User: One residue stands out in this site: an exposed tryptophan on the target, in the middle of the surface that a small helical binder covers. The target is a DUF6973 domain-containing protein from Enterococcus, and the sequence here may be only one domain of it.

Target sequence: MATKRTNALYKNGLHNGNGDAFRHTYWNAEMATMLAGYGSSFNPSNGKTNAKRWADAHEENKNQPANEKQMDLFNNNVGRSIVNKKYSSKDLEKKALAKVDAGSCRRIVNNKVVATTKVR
Starting binder: SEEDARMVIDMLIYYAKAKGLNELVKKMEKAKKTHDNGEDALKDVLKVIKKTKDNKIKKFAKLLVEFMQ

Modelled complex:
Amino acid sequence: MATKRTNALYKNGLHNGNGDAFRHTYWNAEMATMLAGYGSSFNPSNGKTNAKRWADAHEENKNQPANEKQMDLFNNNVGRSIVNKKYSSKDLEKKALAKVDAGSCRRIVNNKVVATTKVR
Amino acid sequence: SEEDARMVIDMLIYYAKAKGLNELVKKMEKAKKTHDNGEDALKDVLKVIKKTKDNKIKKFAKLLVEFMQ
Repeated sequence: MATKRTNALYKNGLHNGNGDAFRHTYWNAEMATMLAGYGSSFNPSNGKTNAKRWADAHEENKNQPANEKQMDLFNNNVGRSIVNKKYSSKDLEKKALAKVDAGSCRRIVNNKVVATTKVR
Repeated sequence: SEEDARMVIDMLIYYAKAKGLNELVKKMEKAKKTHDNGEDALKDVLKVIKKTKDNKIKKFAKLLVEFMQ
């Protein structure tokens, strides 16, 4: 889902770049949405809280440099921040793209965590 | 990884419990305990999910497996 959409949309930045930021942002938006919908009504706050817990655990399980972890945690949070009501997968994708294009996400350039760009 | 596989299993059980899918929860917990290796346990849990009628947990499982990449 997230990887397939990322590879379709990005030629570049698939590792620590704009594409990677999109993948984390979109995945977390989808996760928060699915977890928001498991109860009797759609609960965005609960969905974000639970998605955060699992995404943070995944980042702790990875053997990765501290700056990559910082970047991934940031982008994961941006993705969750999208979910304030029930959006379709297509709408979540569009919103995640907009976040990356606007520089709201993070990437790594020369070992530094910096804003994303529109480059795909 | 072994740790990611166990995390995915726990998330699937959590989701099934929240949905009230009690028989599915029992089957997944049995599959989880049958193996010492988390990746083998995940394979059995995914087989249990493949047989279920609930399409939402199937979609969730696909999302979680992608997360492990």

What surrounds that tryptophan, and how far can the answers be trusted?

Reply: It is target Trp54. Two binder helices cover the site. On helix 1, Met7 and Met11 rest against Trp54, Asp4 hydrogen-bonds to target His58, and Tyr14, Tyr15, Ala18 and Lys19 gather around target Tyr38. On helix 4, Phe60, Leu63 and Leu64 meet a greasy patch that includes target Met31, Glu66 reaches the start of the target chain, and Phe67 lies against target Trp27 and His58. The structures are computed, and so are the verdicts on binding: they express how good each interface is predicted to be, and no experiment stands behind them.

User: The first mutant is p.Leu64Phe, on helix 4. What does the leucine do, and does a larger ring serve as well?

Reply: Leu64 packs against target Met31. The change is predicted to weaken binding, so the baseline keeps leucine. The model gives no reliable placement for Phe64, so its contacts can't be read. One possible reason is size: the flat ring is bulkier than leucine and may not fit beside Met31.

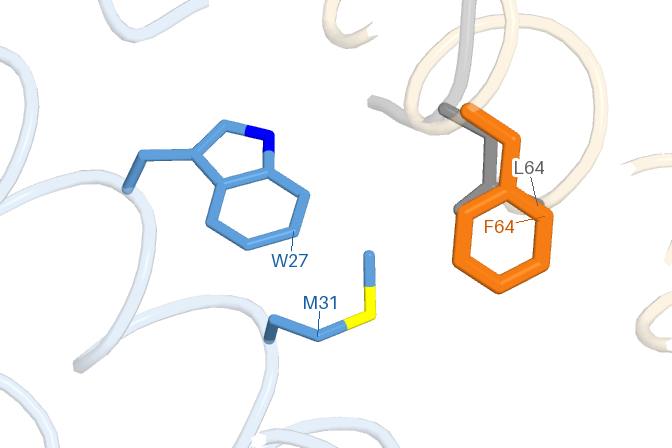
Close-up of p.Leu64Phe near target Trp27 and Met31, with the old side chain gray, the new one orange and the target's residues blue. Throughout, dashed lines are the polar contacts of just the one model drawn; the text goes by what most predictions agree on, which may be fewer bonds.

User: Next comes a triple mutant, p.Val8Thr + p.Tyr14Met + p.Phe67Tyr. What are those three residues doing beforehand?

Reply: Val8, on helix 1, has no lasting contact with the target. Tyr14 packs against target Tyr38 and hydrogen-bonds to it, while Phe67 lies on target Trp27 and His58. Together, the changes are predicted to strengthen binding, and all three enter the baseline. Thr8 only grazes Trp54, and Met14 still packs on Tyr38 without the hydrogen bond. Tyr67 touches His24, Trp27, Trp54, Ala55 and His58, and hydrogen-bonds to Glu59 and Asn76. Binder Met68 also gains contact with Trp54. The new contacts at Tyr67 may help, but the three changes arrive together and none can be credited alone.

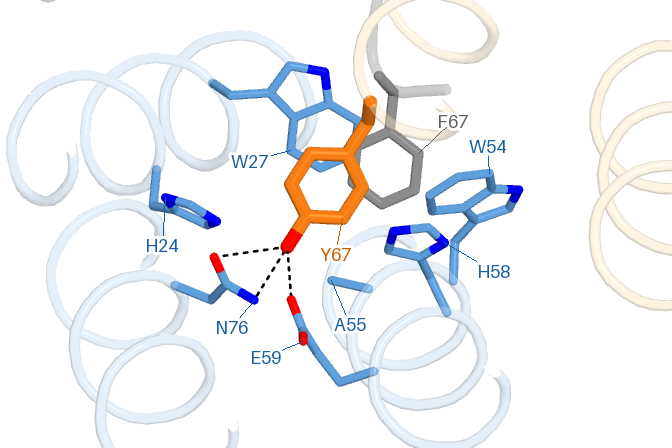
Close-up of p.Phe67Tyr with target His24, Trp27, Trp54, Ala55, His58, Glu59 and Asn76.

User: On that new baseline, what about p.Lys19Arg, which swaps one positive side chain for another?

Reply: Lys19 sits on helix 1 and packs against target Tyr38. The change is predicted to be tolerated, with binding about the same, and the baseline stays as it is. Arg19 makes only slight contact with Tyr38, and binder Glu3 loses its packing on target Asn61. The kept positive charge may be why so little changes overall.

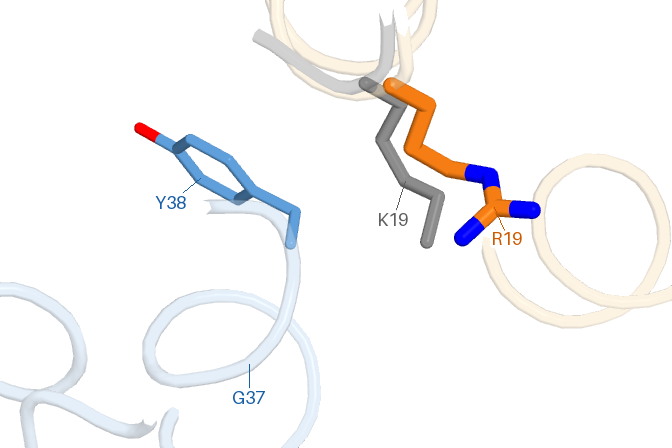
Close-up of p.Lys19Arg beside target Gly37 and Tyr38.

User: Now three changes on helix 4: p.Lys59Gln + p.Phe60Tyr + p.Met68Val. What is at stake there?

Reply: Lys59 packs on target Met1 and Met34, Phe60 on target Met31, Met34 and Leu35, and Met68 on Trp54. The mutant is predicted to be severely damaging, and the baseline is unchanged. None of the three new side chains has a trustworthy position. Tyr60 would bring a polar hydroxyl to a greasy patch, and Gln59 gives up a positive charge; either could contribute, but the mutant doesn't separate them.

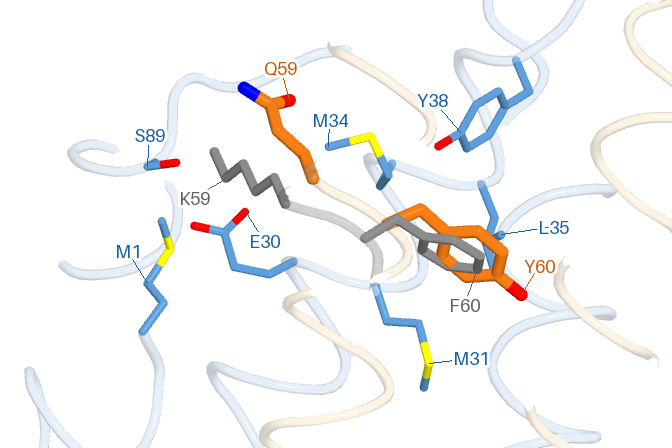
Close-up of p.Lys59Gln and p.Phe60Tyr with target Met1, Glu30, Met31, Met34, Leu35, Tyr38 and Ser89.

User: And p.Tyr15Asp + p.Phe60Asn + p.Tyr67Glu, where three aromatic residues give way to polar or charged ones?

Reply: In the baseline, Tyr15 packs on target Tyr38, Phe60 covers Met31, Met34 and Leu35, and Tyr67 has its broad set of contacts around Trp27, Trp54 and His58, with hydrogen bonds to Glu59 and Asn76. The calculation strongly disfavors this mutant, so all three aromatics stay. No new contacts can be read with confidence. The likely reason is the loss of greasy surface at three places at once, though the share of each is unknown.

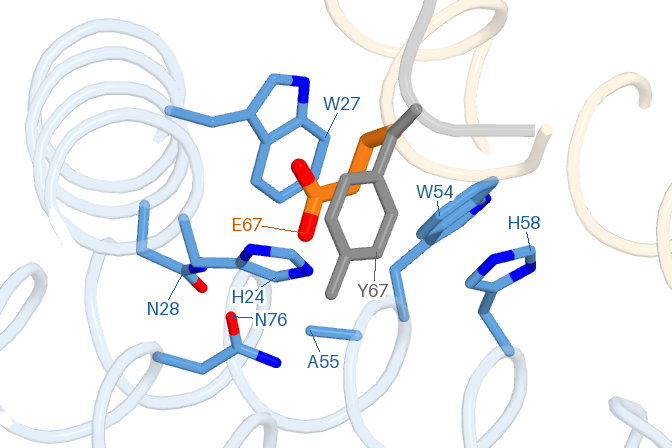
Close-up of p.Tyr67Glu, laid onto the earlier design's pose, with target His24, Trp27, Asn28, Trp54, Ala55, His58 and Asn76.

User: The surroundings of position 64 have shifted since the start. How does p.Leu64Phe do on the present baseline?

Reply: Leu64 now touches Trp54 as well as Met31. The change is again predicted to weaken binding, and leucine remains. As before, Phe64 can't be placed reliably. The repeat fits the idea that the ring is too bulky here, but without a dependable pose that remains a guess.

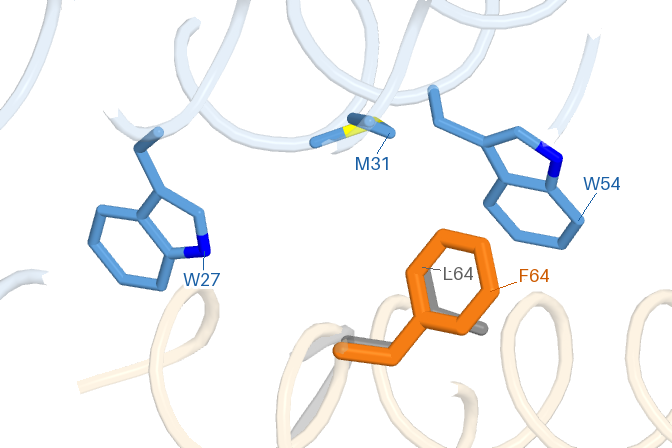
Close-up of p.Leu64Phe in the current baseline, with target Trp27, Met31 and Trp54.

User: What about the very first residue, with p.Ser1Tyr?

Reply: Ser1 lies in the loop before helix 1 and has only a faint contact with target Asn61. The change is predicted to be damaging, so serine stays. Tyr1 finds no stable contact with the target. A large aromatic side chain with nothing to rest on probably adds little, but the contacts don't explain why it does harm.

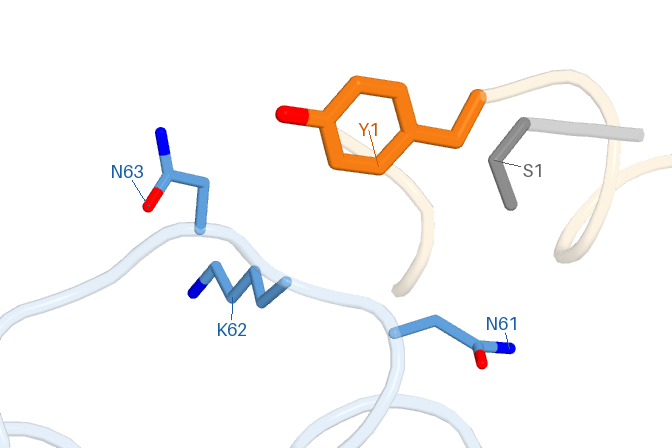
Close-up of p.Ser1Tyr near target Asn61, Lys62 and Asn63.

User: The next mutant is p.Glu3Asp + p.Tyr15Gln + p.Tyr67Trp. What do the originals contribute?

Reply: Glu3 packs on target Asn61, Tyr15 on target Tyr38, and Tyr67 spans the Trp27, Trp54 and His58 area with its two hydrogen bonds. The combination is predicted to weaken binding greatly, and the baseline holds. No new side chain is placed with confidence. Gln15 removes an aromatic ring facing Tyr38, which may matter, and Trp67 is larger than tyrosine, but the three effects can't be told apart.

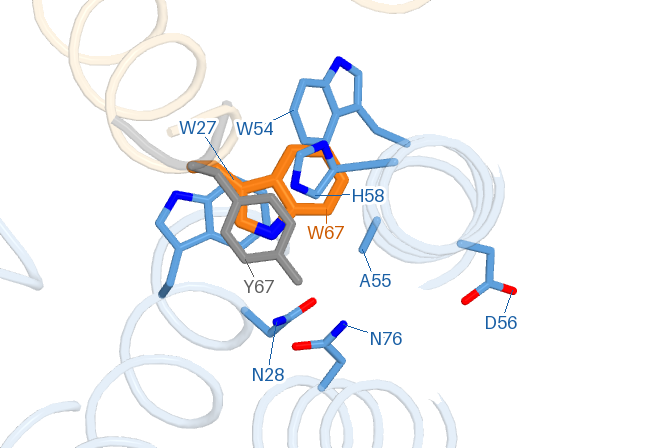
Close-up of p.Tyr67Trp, laid onto the earlier design's pose, with target Trp27, Asn28, Trp54, Ala55, Asp56, His58 and Asn76.

User: Position 8 barely reaches the target. Does p.Thr8Ile matter?

Reply: Thr8 just brushes Trp54. The change is disfavored by the calculation, so threonine stays. Ile8 has no steady contact, and losses appear on the other helix: Leu63 no longer packs on Met34, and Glu66 loses its packing on target Ala2 and its hydrogen bond to Thr3. Isoleucine is greasier than threonine, but the contacts don't show how that would disturb helix 4.

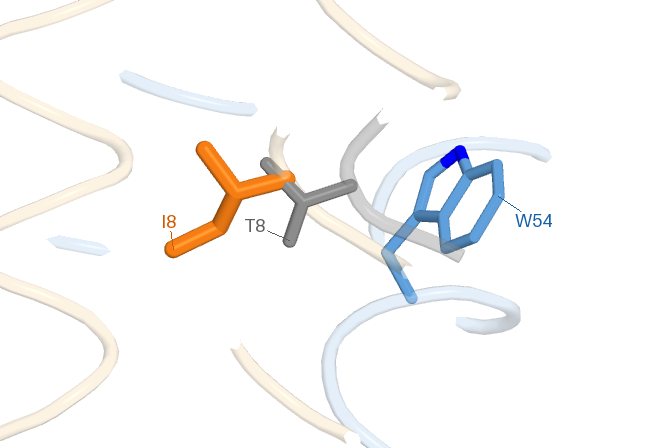
Close-up of p.Thr8Ile beside target Trp54.

User: Then p.Leu63Tyr, in the middle of helix 4?

Reply: Leu63 packs on target Trp27, Glu30, Met31 and Met34, and its backbone hydrogen-bonds to Trp27. The change is predicted to weaken binding, so the leucine is kept. Tyr63 gains a hydrogen bond to Glu30 and contact with Met1, and keeps the backbone hydrogen bond, but it no longer packs on Trp27 or Met31. Elsewhere, Met11 gains target Asn50 while Lys19 loses Tyr38. Perhaps the added polar contact doesn't repay the lost greasy ones.

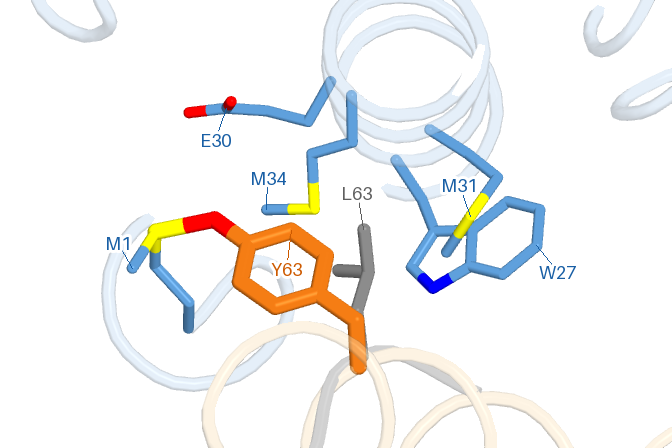
Close-up of p.Leu63Tyr with target Met1, Trp27, Glu30, Met31 and Met34.

User: What if the acid at position 66 is shortened, with p.Glu66Asp?

Reply: Glu66 works at the start of the target chain. Its side chain hydrogen-bonds to the backbone of Met1, Ala2 and Thr3 and to the side chain of Thr3, and it packs on all three residues. The change is predicted to be advantageous, and Asp66 joins the baseline. It keeps the hydrogen bonds to Ala2, Thr3 and the Thr3 side chain, but packs only on Ala2 and no longer bonds to Met1. Binder Met11 also loses Leu35. Aspartate keeps the negative charge on a shorter side chain, which may suit this spot, though the contact list alone, being shorter, doesn't explain the gain.

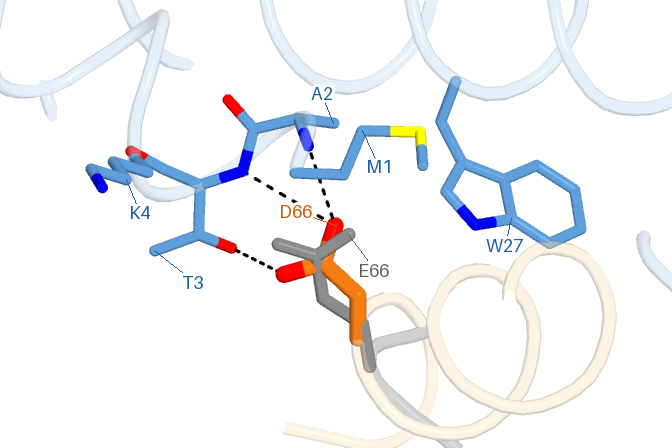
Close-up of p.Glu66Asp at target Met1, Ala2, Thr3, Lys4 and Trp27.

User: With Asp66 in place, consider p.Tyr15Trp + p.Leu64Ile + p.Asp66Gln.

Reply: Tyr15 packs on target Tyr38, Leu64 on Met31 and Trp54, and Asp66 holds the backbone of Ala2 and Thr3. This mutant is predicted to be severely damaging, and none of it is carried forward. The new side chains have no dependable positions. Gln66 lacks the negative charge of both acids that precede it, a plausible weakness, but the other two changes could be just as responsible.

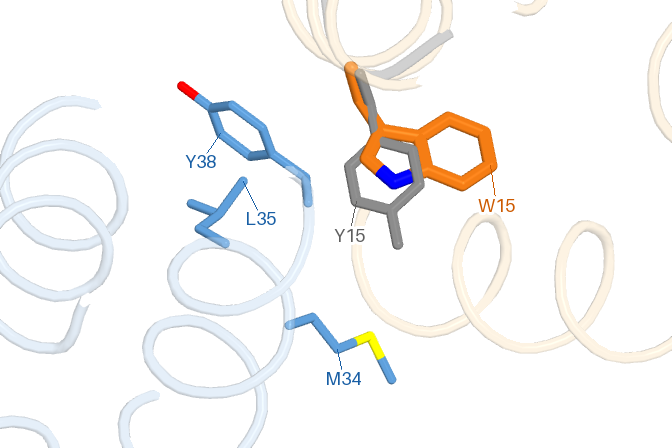
Close-up of p.Tyr15Trp, laid onto the earlier design's pose, with target Met34, Leu35 and Tyr38.

User: Does reversing a charge at the edge matter, as in p.Glu3Lys?

Reply: Glu3, near the start of helix 1, now makes only light contact with target Asn61. The change is predicted to be neutral, and the baseline keeps glutamate. Lys3 packs on Asn61 more firmly. Asn61 is uncharged, which may be why either sign of charge is accepted.

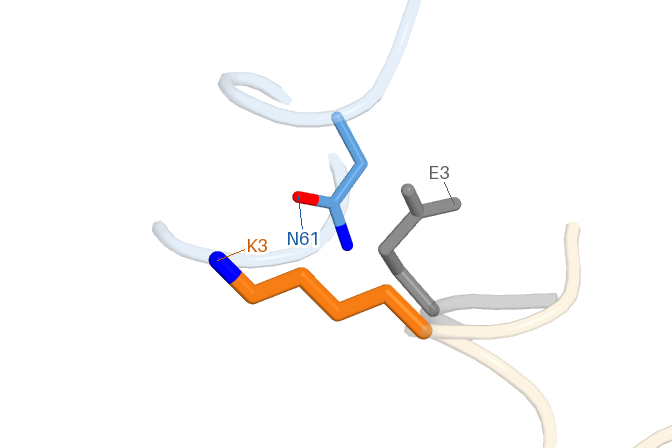
Close-up of p.Glu3Lys beside target Asn61.

User: Now p.Tyr67Val. What would the tyrosine be giving up?

Reply: A good deal, on paper: packing on His24, Trp27, Trp54 and His58, plus hydrogen bonds to Glu59 and Asn76. Yet the calculation strongly favors the change, and Val67 becomes part of the baseline. Valine touches only Trp27 and Trp54. Nearby, Met7 gains His58 and Met11 regains Leu35, while the backbone hydrogen bond from Leu63 to Trp27 disappears. A small, greasy side chain may suit the two tryptophans better than a large one with a polar group, but the contacts don't account for so large a gain.

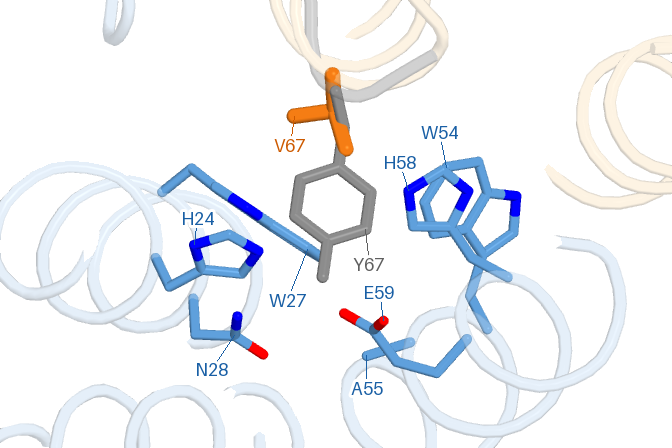
Close-up of p.Tyr67Val with target His24, Trp27, Asn28, Trp54, Ala55, His58 and Glu59.

User: Position 15 has only been changed in company so far. What does p.Tyr15Ser do alone?

Reply: Tyr15 packs on target Tyr38. Its replacement is predicted to weaken binding greatly, and the baseline keeps tyrosine. Ser15 can't be placed with confidence. Since this is the only change, the loss belongs to position 15, probably because serine is too small and polar to replace a ring against Tyr38.

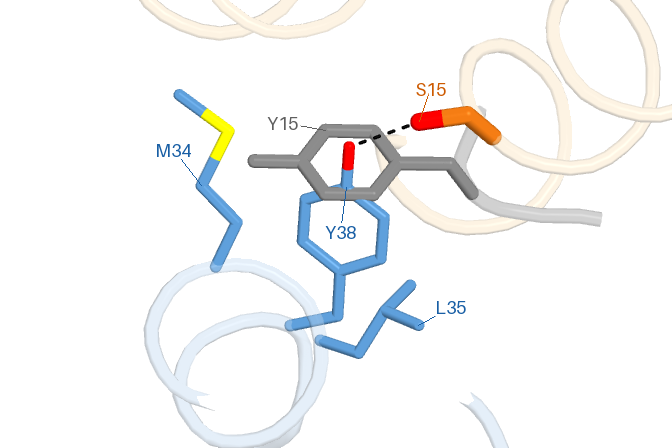
Close-up of p.Tyr15Ser with target Met34, Leu35 and Tyr38.

User: And p.Tyr15Phe, which keeps the ring and drops only the hydroxyl?

Reply: The starting contact is the same, Tyr15 against Tyr38. Here the change is predicted to be tolerated, about level with the baseline, which stays unchanged. Phe15 packs on Tyr38 and also on Met34, and Met14 gains Asn50. Beside the serine result, this suggests that the ring matters and the hydroxyl hardly does.

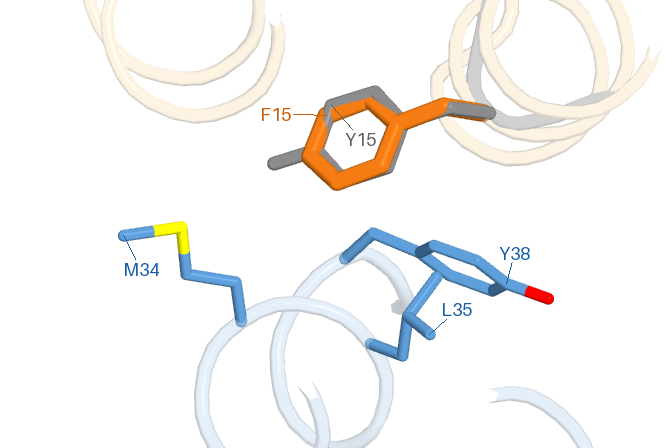
Close-up of p.Tyr15Phe with target Met34, Leu35 and Tyr38.

User: Back on helix 4, how does p.Leu63Phe compare?

Reply: Leu63 packs on target Met1, Trp27, Glu30, Met31 and Met34. The change is predicted to be severely damaging, so leucine stays. Oddly, Phe63 touches the same five residues. The losses are next door: Lys59 drops its packing on Met1 and Met34 and its hydrogen bond to Ser89, while Met14 gains Asn50. The bulkier ring may displace Lys59, though that is only an inference.

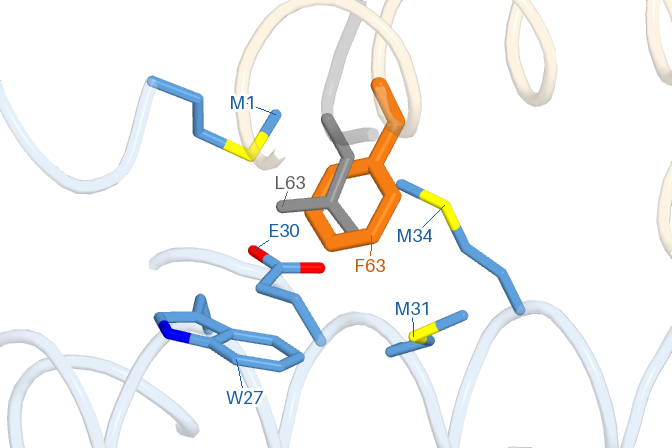
Close-up of p.Leu63Phe with target Met1, Trp27, Glu30, Met31 and Met34.

User: One more combination: p.Tyr15Phe + p.Phe60Leu + p.Val67Tyr.

Reply: Tyr15 packs on Tyr38, Phe60 on Met31, Met34 and Leu35, and Val67 on Trp27 and Trp54. The mutant is strongly disfavored by the calculation, and the baseline stands. Phe15 keeps Tyr38, Leu60 loses Leu35, and Tyr67 recovers its wide contacts and both hydrogen bonds. The Leu63 backbone bond to Trp27 returns, but Met14 loses Tyr38. Because p.Tyr15Phe alone is neutral, suspicion falls on positions 60 and 67, without proof of which.

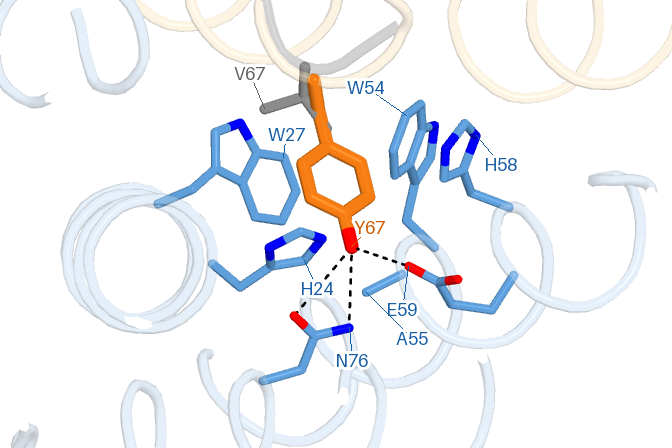
Close-up of p.Val67Tyr with target His24, Trp27, Trp54, Ala55, His58, Glu59 and Asn76.

User: That is the last mutant. Which design comes out best?

Reply: The baseline set by p.Tyr67Val. Relative to the start it carries p.Val8Thr + p.Tyr14Met + p.Glu66Asp + p.Phe67Val, and it is predicted to bind far more strongly than the starting design.

Final binder: SEEDARMTIDMLIMYAKAKGLNELVKKMEKAKKTHDNGEDALKDVLKVIKKTKDNKIKKFAKLLVDVMQ

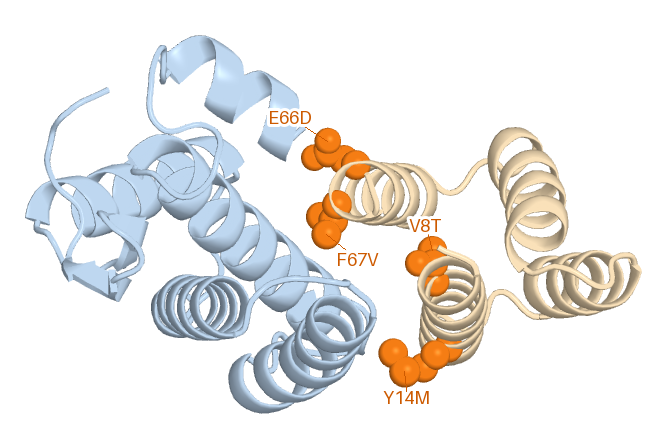
The whole final complex, with the target pale blue, the binder pale orange and the side chains that differ from the start as orange spheres.

User: So what does this target want from a binder?

Reply: The predictions favor a greasy core with a few well-placed polar contacts. Position 15 needs an aromatic ring against target Tyr38: tyrosine and phenylalanine are level, and serine fails alone. Positions 63 and 64 favor leucine over the aromatic rings tried, facing Met31 and its neighbors. Position 67, between Trp27 and Trp54, favors small, greasy valine over tyrosine, even though tyrosine makes more contacts. Position 66 favors a short acid at the start of the target chain; glutamine there appears only in a failing combination.

Phe60 is best left alone, with some doubt, since every replacement fails but always in company. The same caution covers Lys59 and Met68, each changed once in a failing group. Position 14 accepts methionine within a group that helps. At the edges, Glu3 and Lys19 have some freedom, while tyrosine at position 1 and isoleucine at position 8 are disfavored.

What to avoid, then, is bulk at 63 and 64, loss of the ring at 15, and the assumption that more contacts mean a better design. One untested point remains: binder Lys56 sits close to target Lys86, and two like charges generally repel.